# Designing a minibinder for a molybdopterin synthase subunit

The target is the molybdopterin synthase sulfur carrier subunit from the TACK group.

Target sequence: MKVEVRAFATLSNLVGGGFLEVELPEGSTVGDLLADLARRLGRPFREAVMEEDGHLSKYVKVFVSGRDIDFLSGLDTTLKDGDEVALLPLAGGG

Starting binder: SSEKEIIYGLAEIIFTKLAGFSIADRKKVLRRLQEVLAKTENPDNKELLEDLIPYVKQKIKEAQ

The predicted pose of the binder on its target:
Amino acid sequence: MKVEVRAFATLSNLVGGGFLEVELPEGSTVGDLLADLARRLGRPFREAVMEEDGHLSKYVKVFVSGRDIDFLSGLDTTLKDGDEVALLPLAGGG
Amino acid sequence: SSEKEIIYGLAEIIFTKLAGFSIADRKKVLRRLQEVLAKTENPDNKELLEDLIPYVKQKIKEAQ
């Protein structure tokens, strides 16, 4: 299946100009997508979106086709073909 | 900072509610982003607004 990843602001530079199409096995989750992106894009991406324990950074919001994953199953939220995944940085303090 | 709170509030609206908005209401969101961009002196806020504005323009175009 294919999903569209759109990243904003400081995250856009880490995701090849802010937009990327990703092919994943059917049944993949948001967590699977982020792990795939971390593998492809490397440490700067992984450190921007993930905590050391594997949880999502509190400084990143993730939306799947217009729905905040915090109101779904978080990183376990299942993706579907054609989903748009938005990665938005929440600037912490300075 | 209240400017960041305004921008992130608009972003949440964009990513959770914009798909249900009329074209006219989507344009109101766009105008608000442009107004904040015109006033901001914070380069991080500017960068985020400069990415959000084309995204909303695309969502307006898709609804036409």

Every structure and binding effect described here is a computational prediction, not a measurement.

## Helices 1 and 3 of the binder

Problem: What happens when the binder changes phenylalanine 15 to histidine and threonine 16 to serine in helix 1, plus aspartate 51 to asparagine and glutamine 58 to leucine in helix 3?

Solution: The combination is predicted to be deleterious. Neither design has a reliable placement on the target, so contacts cannot explain why. The starting binder remains the current lead.

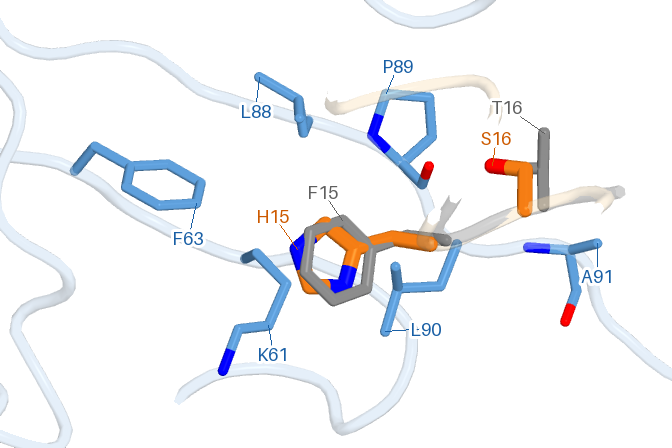
Phenylalanine 15 to histidine and threonine 16 to serine near target Phe63 and Leu88, with the old binder overlaid on the new pose (old side chains gray, new orange, target blue). Dashes in these pictures mark polar contacts in a single prediction; the text counts only contacts that most of the models share.

Problem: How does tyrosine 55 to glutamate, in helix 3, fare?

Solution: It is predicted to be deleterious and is dropped. An aromatic ring gives way to a negative charge, but both poses are too uncertain to interpret.

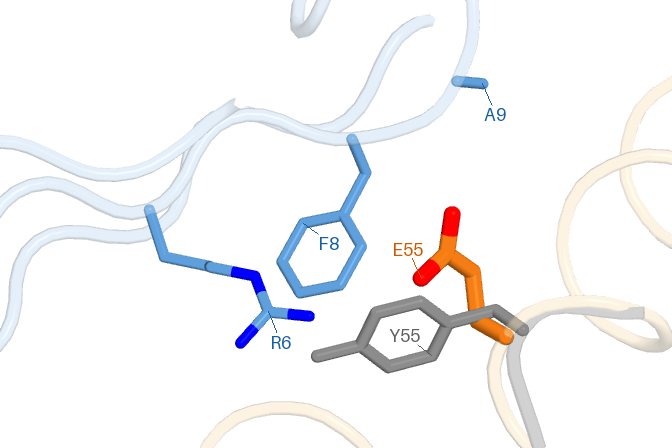
Tyrosine 55 to glutamate near target Arg6 and Phe8, with the old binder overlaid on the new pose.

Problem: What about phenylalanine 15 to methionine, in helix 1?

Solution: This substitution is predicted to be beneficial, and the variant becomes the current lead. A well-defined pose emerges, with Met15 against target Phe8 and Phe63. A flexible hydrophobic chain probably fits these rings better than a rigid aromatic one.

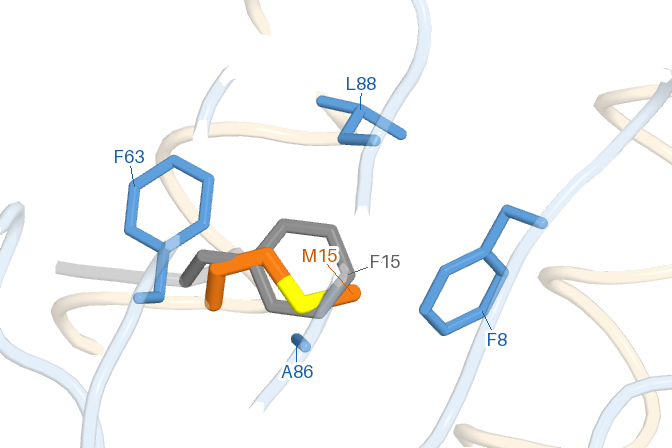
Phenylalanine 15 to methionine beside target Phe8, Phe63 and Leu88.

## Around target Phe8 and Ala9

Problem: What follows from alanine 11 to serine in helix 1, paired with aspartate 51 to asparagine?

Solution: The pair is predicted to be strongly deleterious. In the current lead, Ala11 rests on target Leu88, while Asp51 hydrogen-bonds to the target's Ala9 backbone and Ser12. The variant has no dependable pose. Added polarity at position 11 or a weaker hydrogen-bond acceptor at 51 could be responsible.

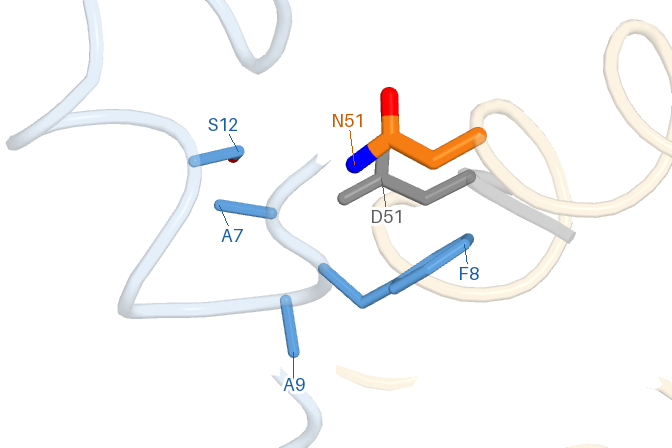
Aspartate 51 to asparagine near target Ala9 and Ser12.

Problem: Does glutamate 47 to serine, in helix 3, matter?

Solution: It is predicted to be neutral, so the current lead stands. Glu47 lies against target Ala9, which serine only grazes, suggesting that this packing contributes little.

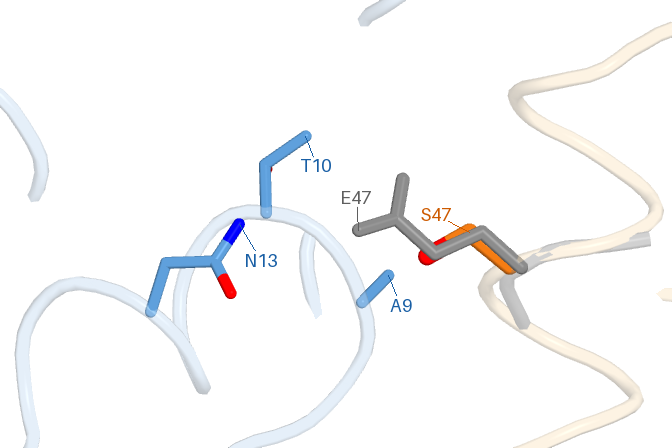
Glutamate 47 to serine near target Ala9 and Thr10.

Problem: What is the effect of leucine 52 to isoleucine, also in helix 3?

Solution: The swap is predicted to be deleterious. Leu52 meets target Phe8, and with isoleucine the pose becomes uncertain. Both are hydrophobic, so shape probably matters: isoleucine branches closer to the backbone.

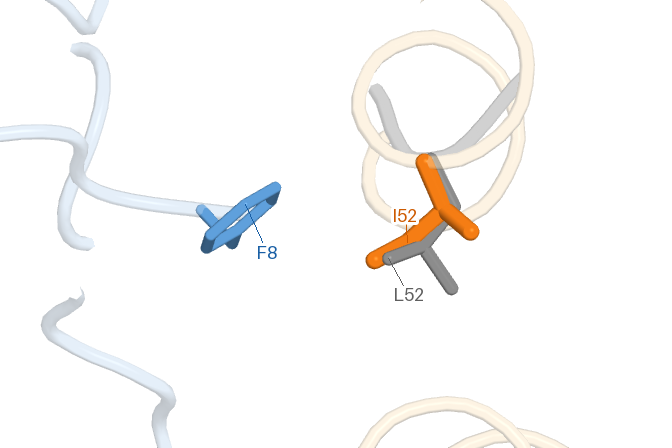
Leucine 52 to isoleucine beside target Phe8.

## The target's tail and polar side chains

Problem: How does a variant fare with lysine 4 to proline and tyrosine 8 to phenylalanine in helix 1, plus leucine 52 to phenylalanine and tyrosine 55 to lysine?

Solution: It is predicted to be deleterious, and its placement is unreliable. In the current lead, Lys4 touches target Ala91, and Tyr8 lies along target Pro89 and Leu90, hydrogen-bonding to the Pro89 backbone. Leu52 meets target Phe8, while Tyr55 covers target Arg6, Phe8 and Glu84 and hydrogen-bonds to that glutamate. Lost hydroxyls, altered packing or a proline-distorted helix could each contribute.

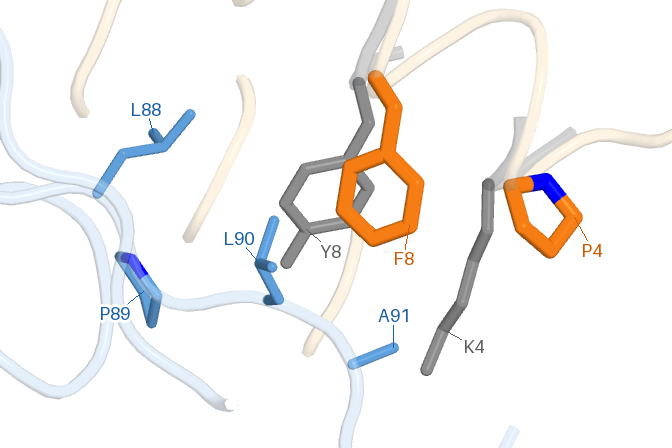
Tyrosine 8 to phenylalanine and lysine 4 to proline, overlaid on the earlier pose near target Pro89 and Ala91.

Problem: What about lysine 4 to arginine with aspartate 51 to leucine?

Solution: Together they are predicted to be strongly deleterious, leaving no clear pose. Arginine preserves the charge beside target Ala91, but a leucine side chain cannot hydrogen-bond to target Ala9 or Ser12. Position 51 is the likelier cause, though it is not tested alone.

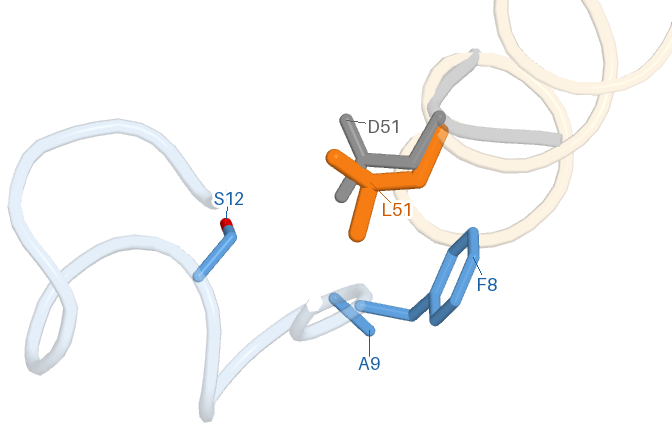
Aspartate 51 to leucine, overlaid on the earlier pose near target Ala9 and Ser12.

Problem: What does lysine 59 to arginine do in helix 3?

Solution: It is predicted to be deleterious. Either residue forms a salt bridge with target Glu84, but arginine also brings its positive charge near target Arg6, which may repel it.

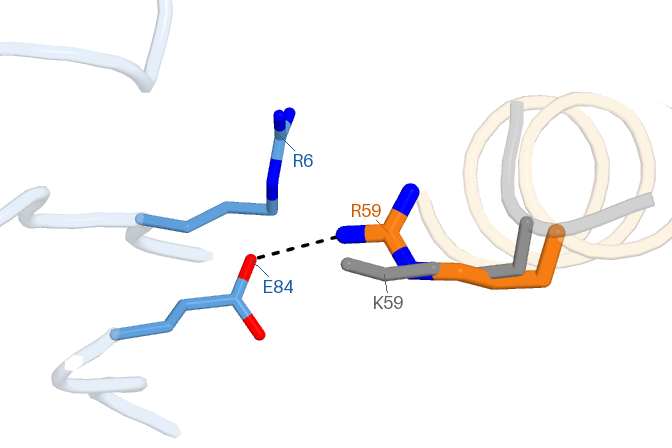
Lysine 59 to arginine beside target Arg6 and Glu84.

Problem: How does glutamate 47 to glutamine fare?

Solution: Glutamine is predicted to be deleterious. It keeps the packing against target Ala9 and adds a hydrogen bond to that backbone, but binder Asp51 loses its bond to target Ser12. The neighbor's disturbance may outweigh the gain.

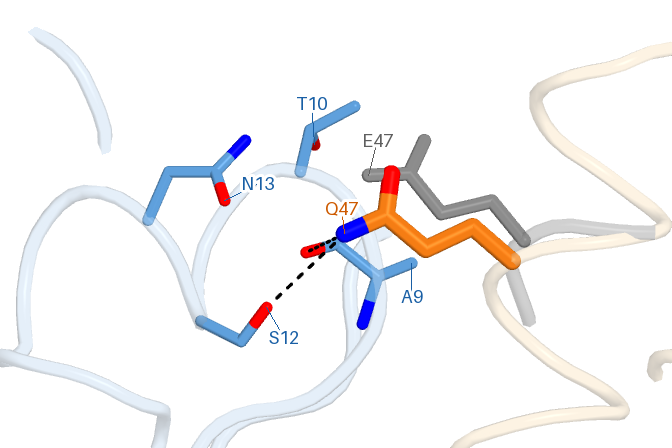
Glutamate 47 to glutamine near target Ala9 and Ser12.

Problem: What results from glutamate 12 to histidine, in helix 1?

Solution: The substitution is predicted to be neutral and is not kept. Glu12 sits near the like-charged target Asp68, whereas histidine leans on target Phe63. The contacts do not explain why this apparently favorable exchange gains nothing.

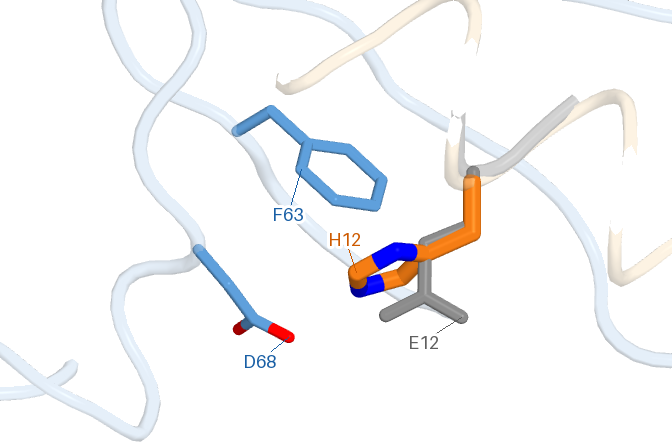
Glutamate 12 to histidine beside target Phe63 and Asp68.

Problem: What happens with tyrosine 55 to glutamine and lysine 59 to tryptophan?

Solution: This variant is predicted to be strongly deleterious, with no trustworthy pose. It gives up the tyrosine ring against target Arg6 and Phe8, along with the groups that hydrogen-bond and form a salt bridge to target Glu84. The effects of the substitutions cannot be separated.

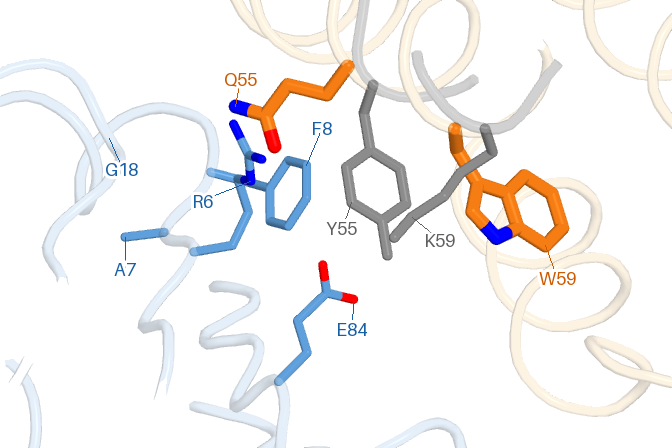
Tyrosine 55 to glutamine and lysine 59 to tryptophan, overlaid on the earlier pose near target Arg6, Phe8 and Glu84.

## Along target Leu88 to Gly94

Problem: What is the effect of lysine 4 to alanine with isoleucine 7 to valine, both in helix 1?

Solution: The pair is predicted to be beneficial and joins the current lead. Lys4 touches target Ala91, but Ala4 makes no persistent contact, nor does either residue at position 7. The contacts leave the improvement unexplained.

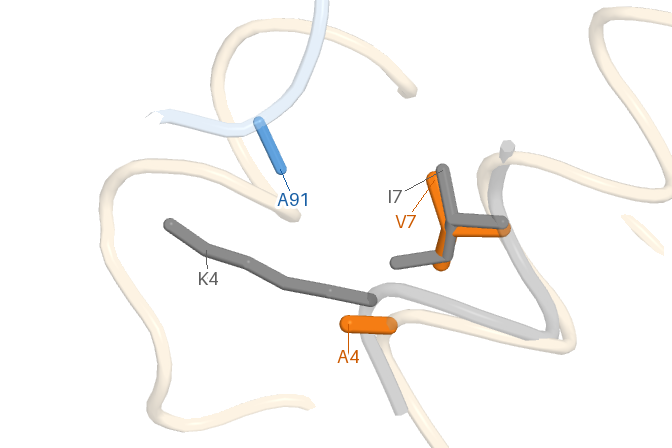
Lysine 4 to alanine and isoleucine 7 to valine near target Ala91.

Problem: What follows from tyrosine 8 to asparagine, asparagine 42 to histidine in a loop, and aspartate 44 to leucine and glutamate 47 to serine in helix 3?

Solution: The set is predicted to be beneficial, and all are carried forward. Where Tyr8 rests on target Leu90 and Ala91, Asn8 contacts Ala91 and hydrogen-bonds to its backbone. At previously unengaged positions, Leu44 meets target Pro89 and His42 brushes target Gly94. Ser47 retains contact with target Ala9 but not Thr10.

Elsewhere, binder Ala4 and Val7 reach target Ala91, and Met15 gains packing against target Leu88 as Ala11 loses it. A closer fit to the tail may explain the result, but no single substitution can be credited.

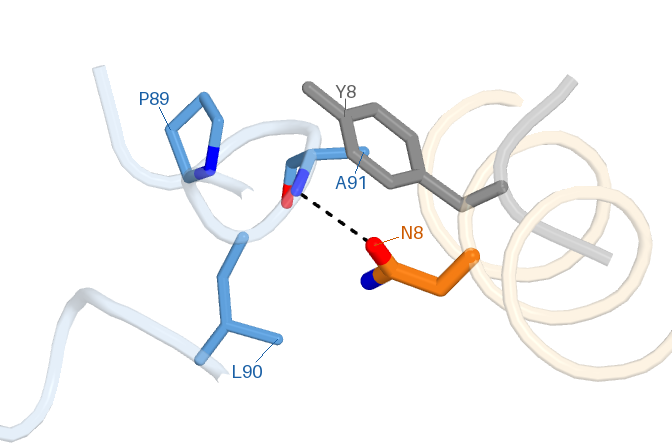
Tyrosine 8 to asparagine beside target Pro89, Leu90 and Ala91.

Problem: How does alanine 11 to methionine fare?

Solution: Methionine is predicted to be beneficial and enters the current lead. Ala11 scarcely reaches target Leu88, while Met11 nestles against target Lys61, Phe63 and Leu88, probably filling spare space. Binder Glu12 now touches target Phe63 and Asp68, and binder Leu48 trades target Phe8 for Pro89. The gain comes even though Tyr55 and Lys59 lose their polar links to target Glu84.

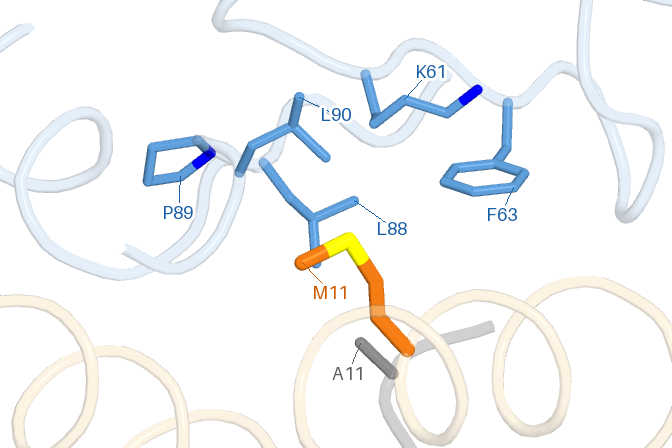
Alanine 11 to methionine beside target Lys61, Phe63 and Leu88.

## The center and edges of the interface

Problem: What does aspartate 51 to phenylalanine do?

Solution: It is predicted to be strongly deleterious. Asp51 lies against target Phe8 and hydrogen-bonds to the target's Ala9 backbone, and with phenylalanine the pose is no longer defined. As with the variants containing asparagine or leucine here, the result suggests that the site favors a compact, charged acceptor.

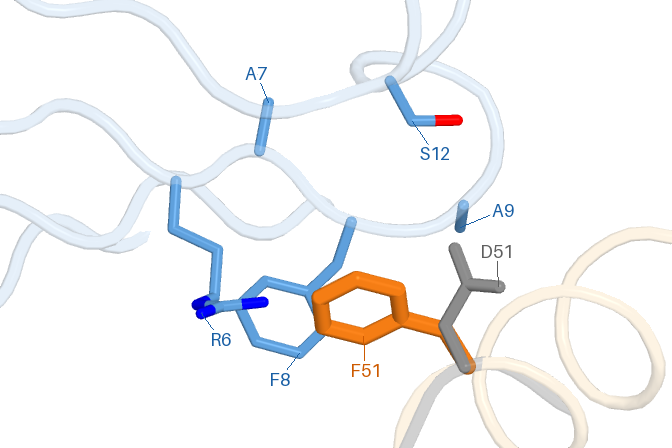
Aspartate 51 to phenylalanine, overlaid on the earlier pose near target Phe8 and Ala9.

Problem: What about lysine 17 to glutamine, in helix 1?

Solution: This is predicted to be neutral, and lysine stays. Neither side chain keeps contact with the target, which probably explains the indifference.

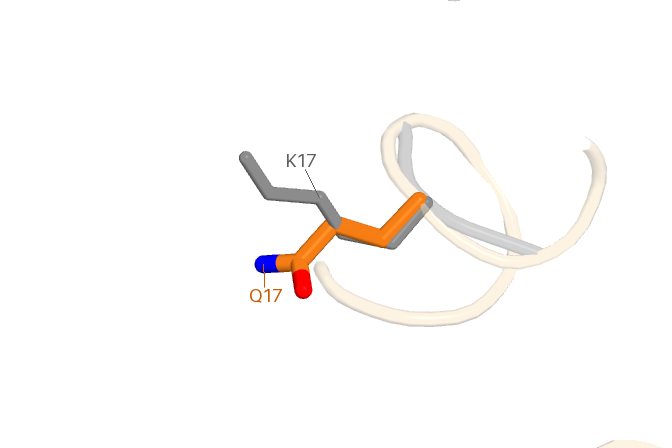
Lysine 17 to glutamine, with no target residue close enough to draw.

Problem: What results from serine 1 to alanine at the N-terminus, threonine 16 to serine, and leucine 44 to aspartate and leucine 48 to phenylalanine in helix 3?

Solution: The combination is predicted to be strongly deleterious. Position 1 leaves target Gly93, position 44 leaves target Pro89, and Ser16 only skims target Phe63 and Gly66, where Thr16 sits against Phe63. Phe48 keeps target Ala9 but exchanges Pro89 and Ala91 for Leu88. Binder Glu12, His42 and Asn45 also lose packing with target Asp68, Gly92 and Ala91, respectively. Loosening along the tail is a plausible cause, though no substitution is isolated.

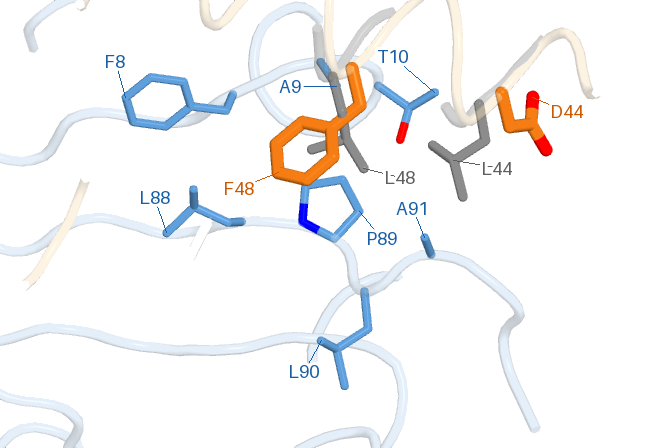
Leucine 48 to phenylalanine and leucine 44 to aspartate near target Ala9, Leu88 and Pro89.

## The whole interface

The best design, predicted to bind far better than the starting binder, is: SSEAEIVNGLMEIIMTKLAGFSIADRKKVLRRLQEVLAKTEHPLNKSLLEDLIPYVKQKIKEAQ

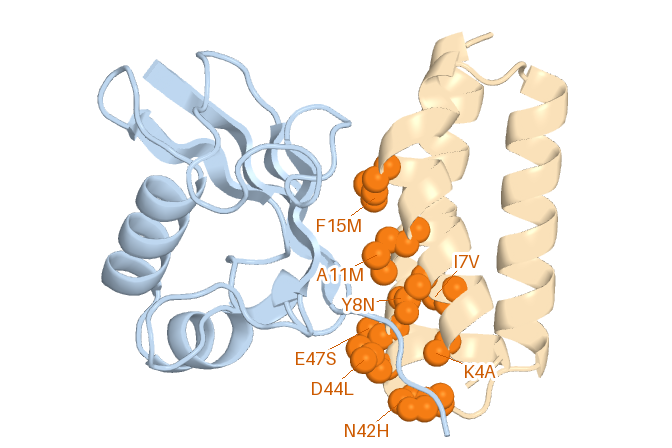
The final complex, with the target pale blue, the binder pale orange and side chains that differ from the start as orange spheres.

The predictions favor flexible hydrophobic side chains over the target's Phe8, Phe63 and Leu88 patch. Binder Met11 and Met15 have the clearest support, since each helps as a lone substitution. In helix 3, they favor Asp51 as a hydrogen-bond acceptor for the target's Ala9 backbone, with Leu52 and aromatic Tyr55 against target Phe8.

Along the target's tail, the favored binder has small Ala4 and Val7, hydrophobic Leu44 and Leu48, and backbone hydrogen bonds from Asn8 and Asn45, although their individual contributions are untested. Binder positions 12 and 17 show some tolerance, and position 47 accepts serine.

The predictions argue against replacing Asp51 and against glutamine at 47, isoleucine at 52 or arginine at 59. They also disfavor variants that remove the Tyr55 ring or strip away packing along the target's tail.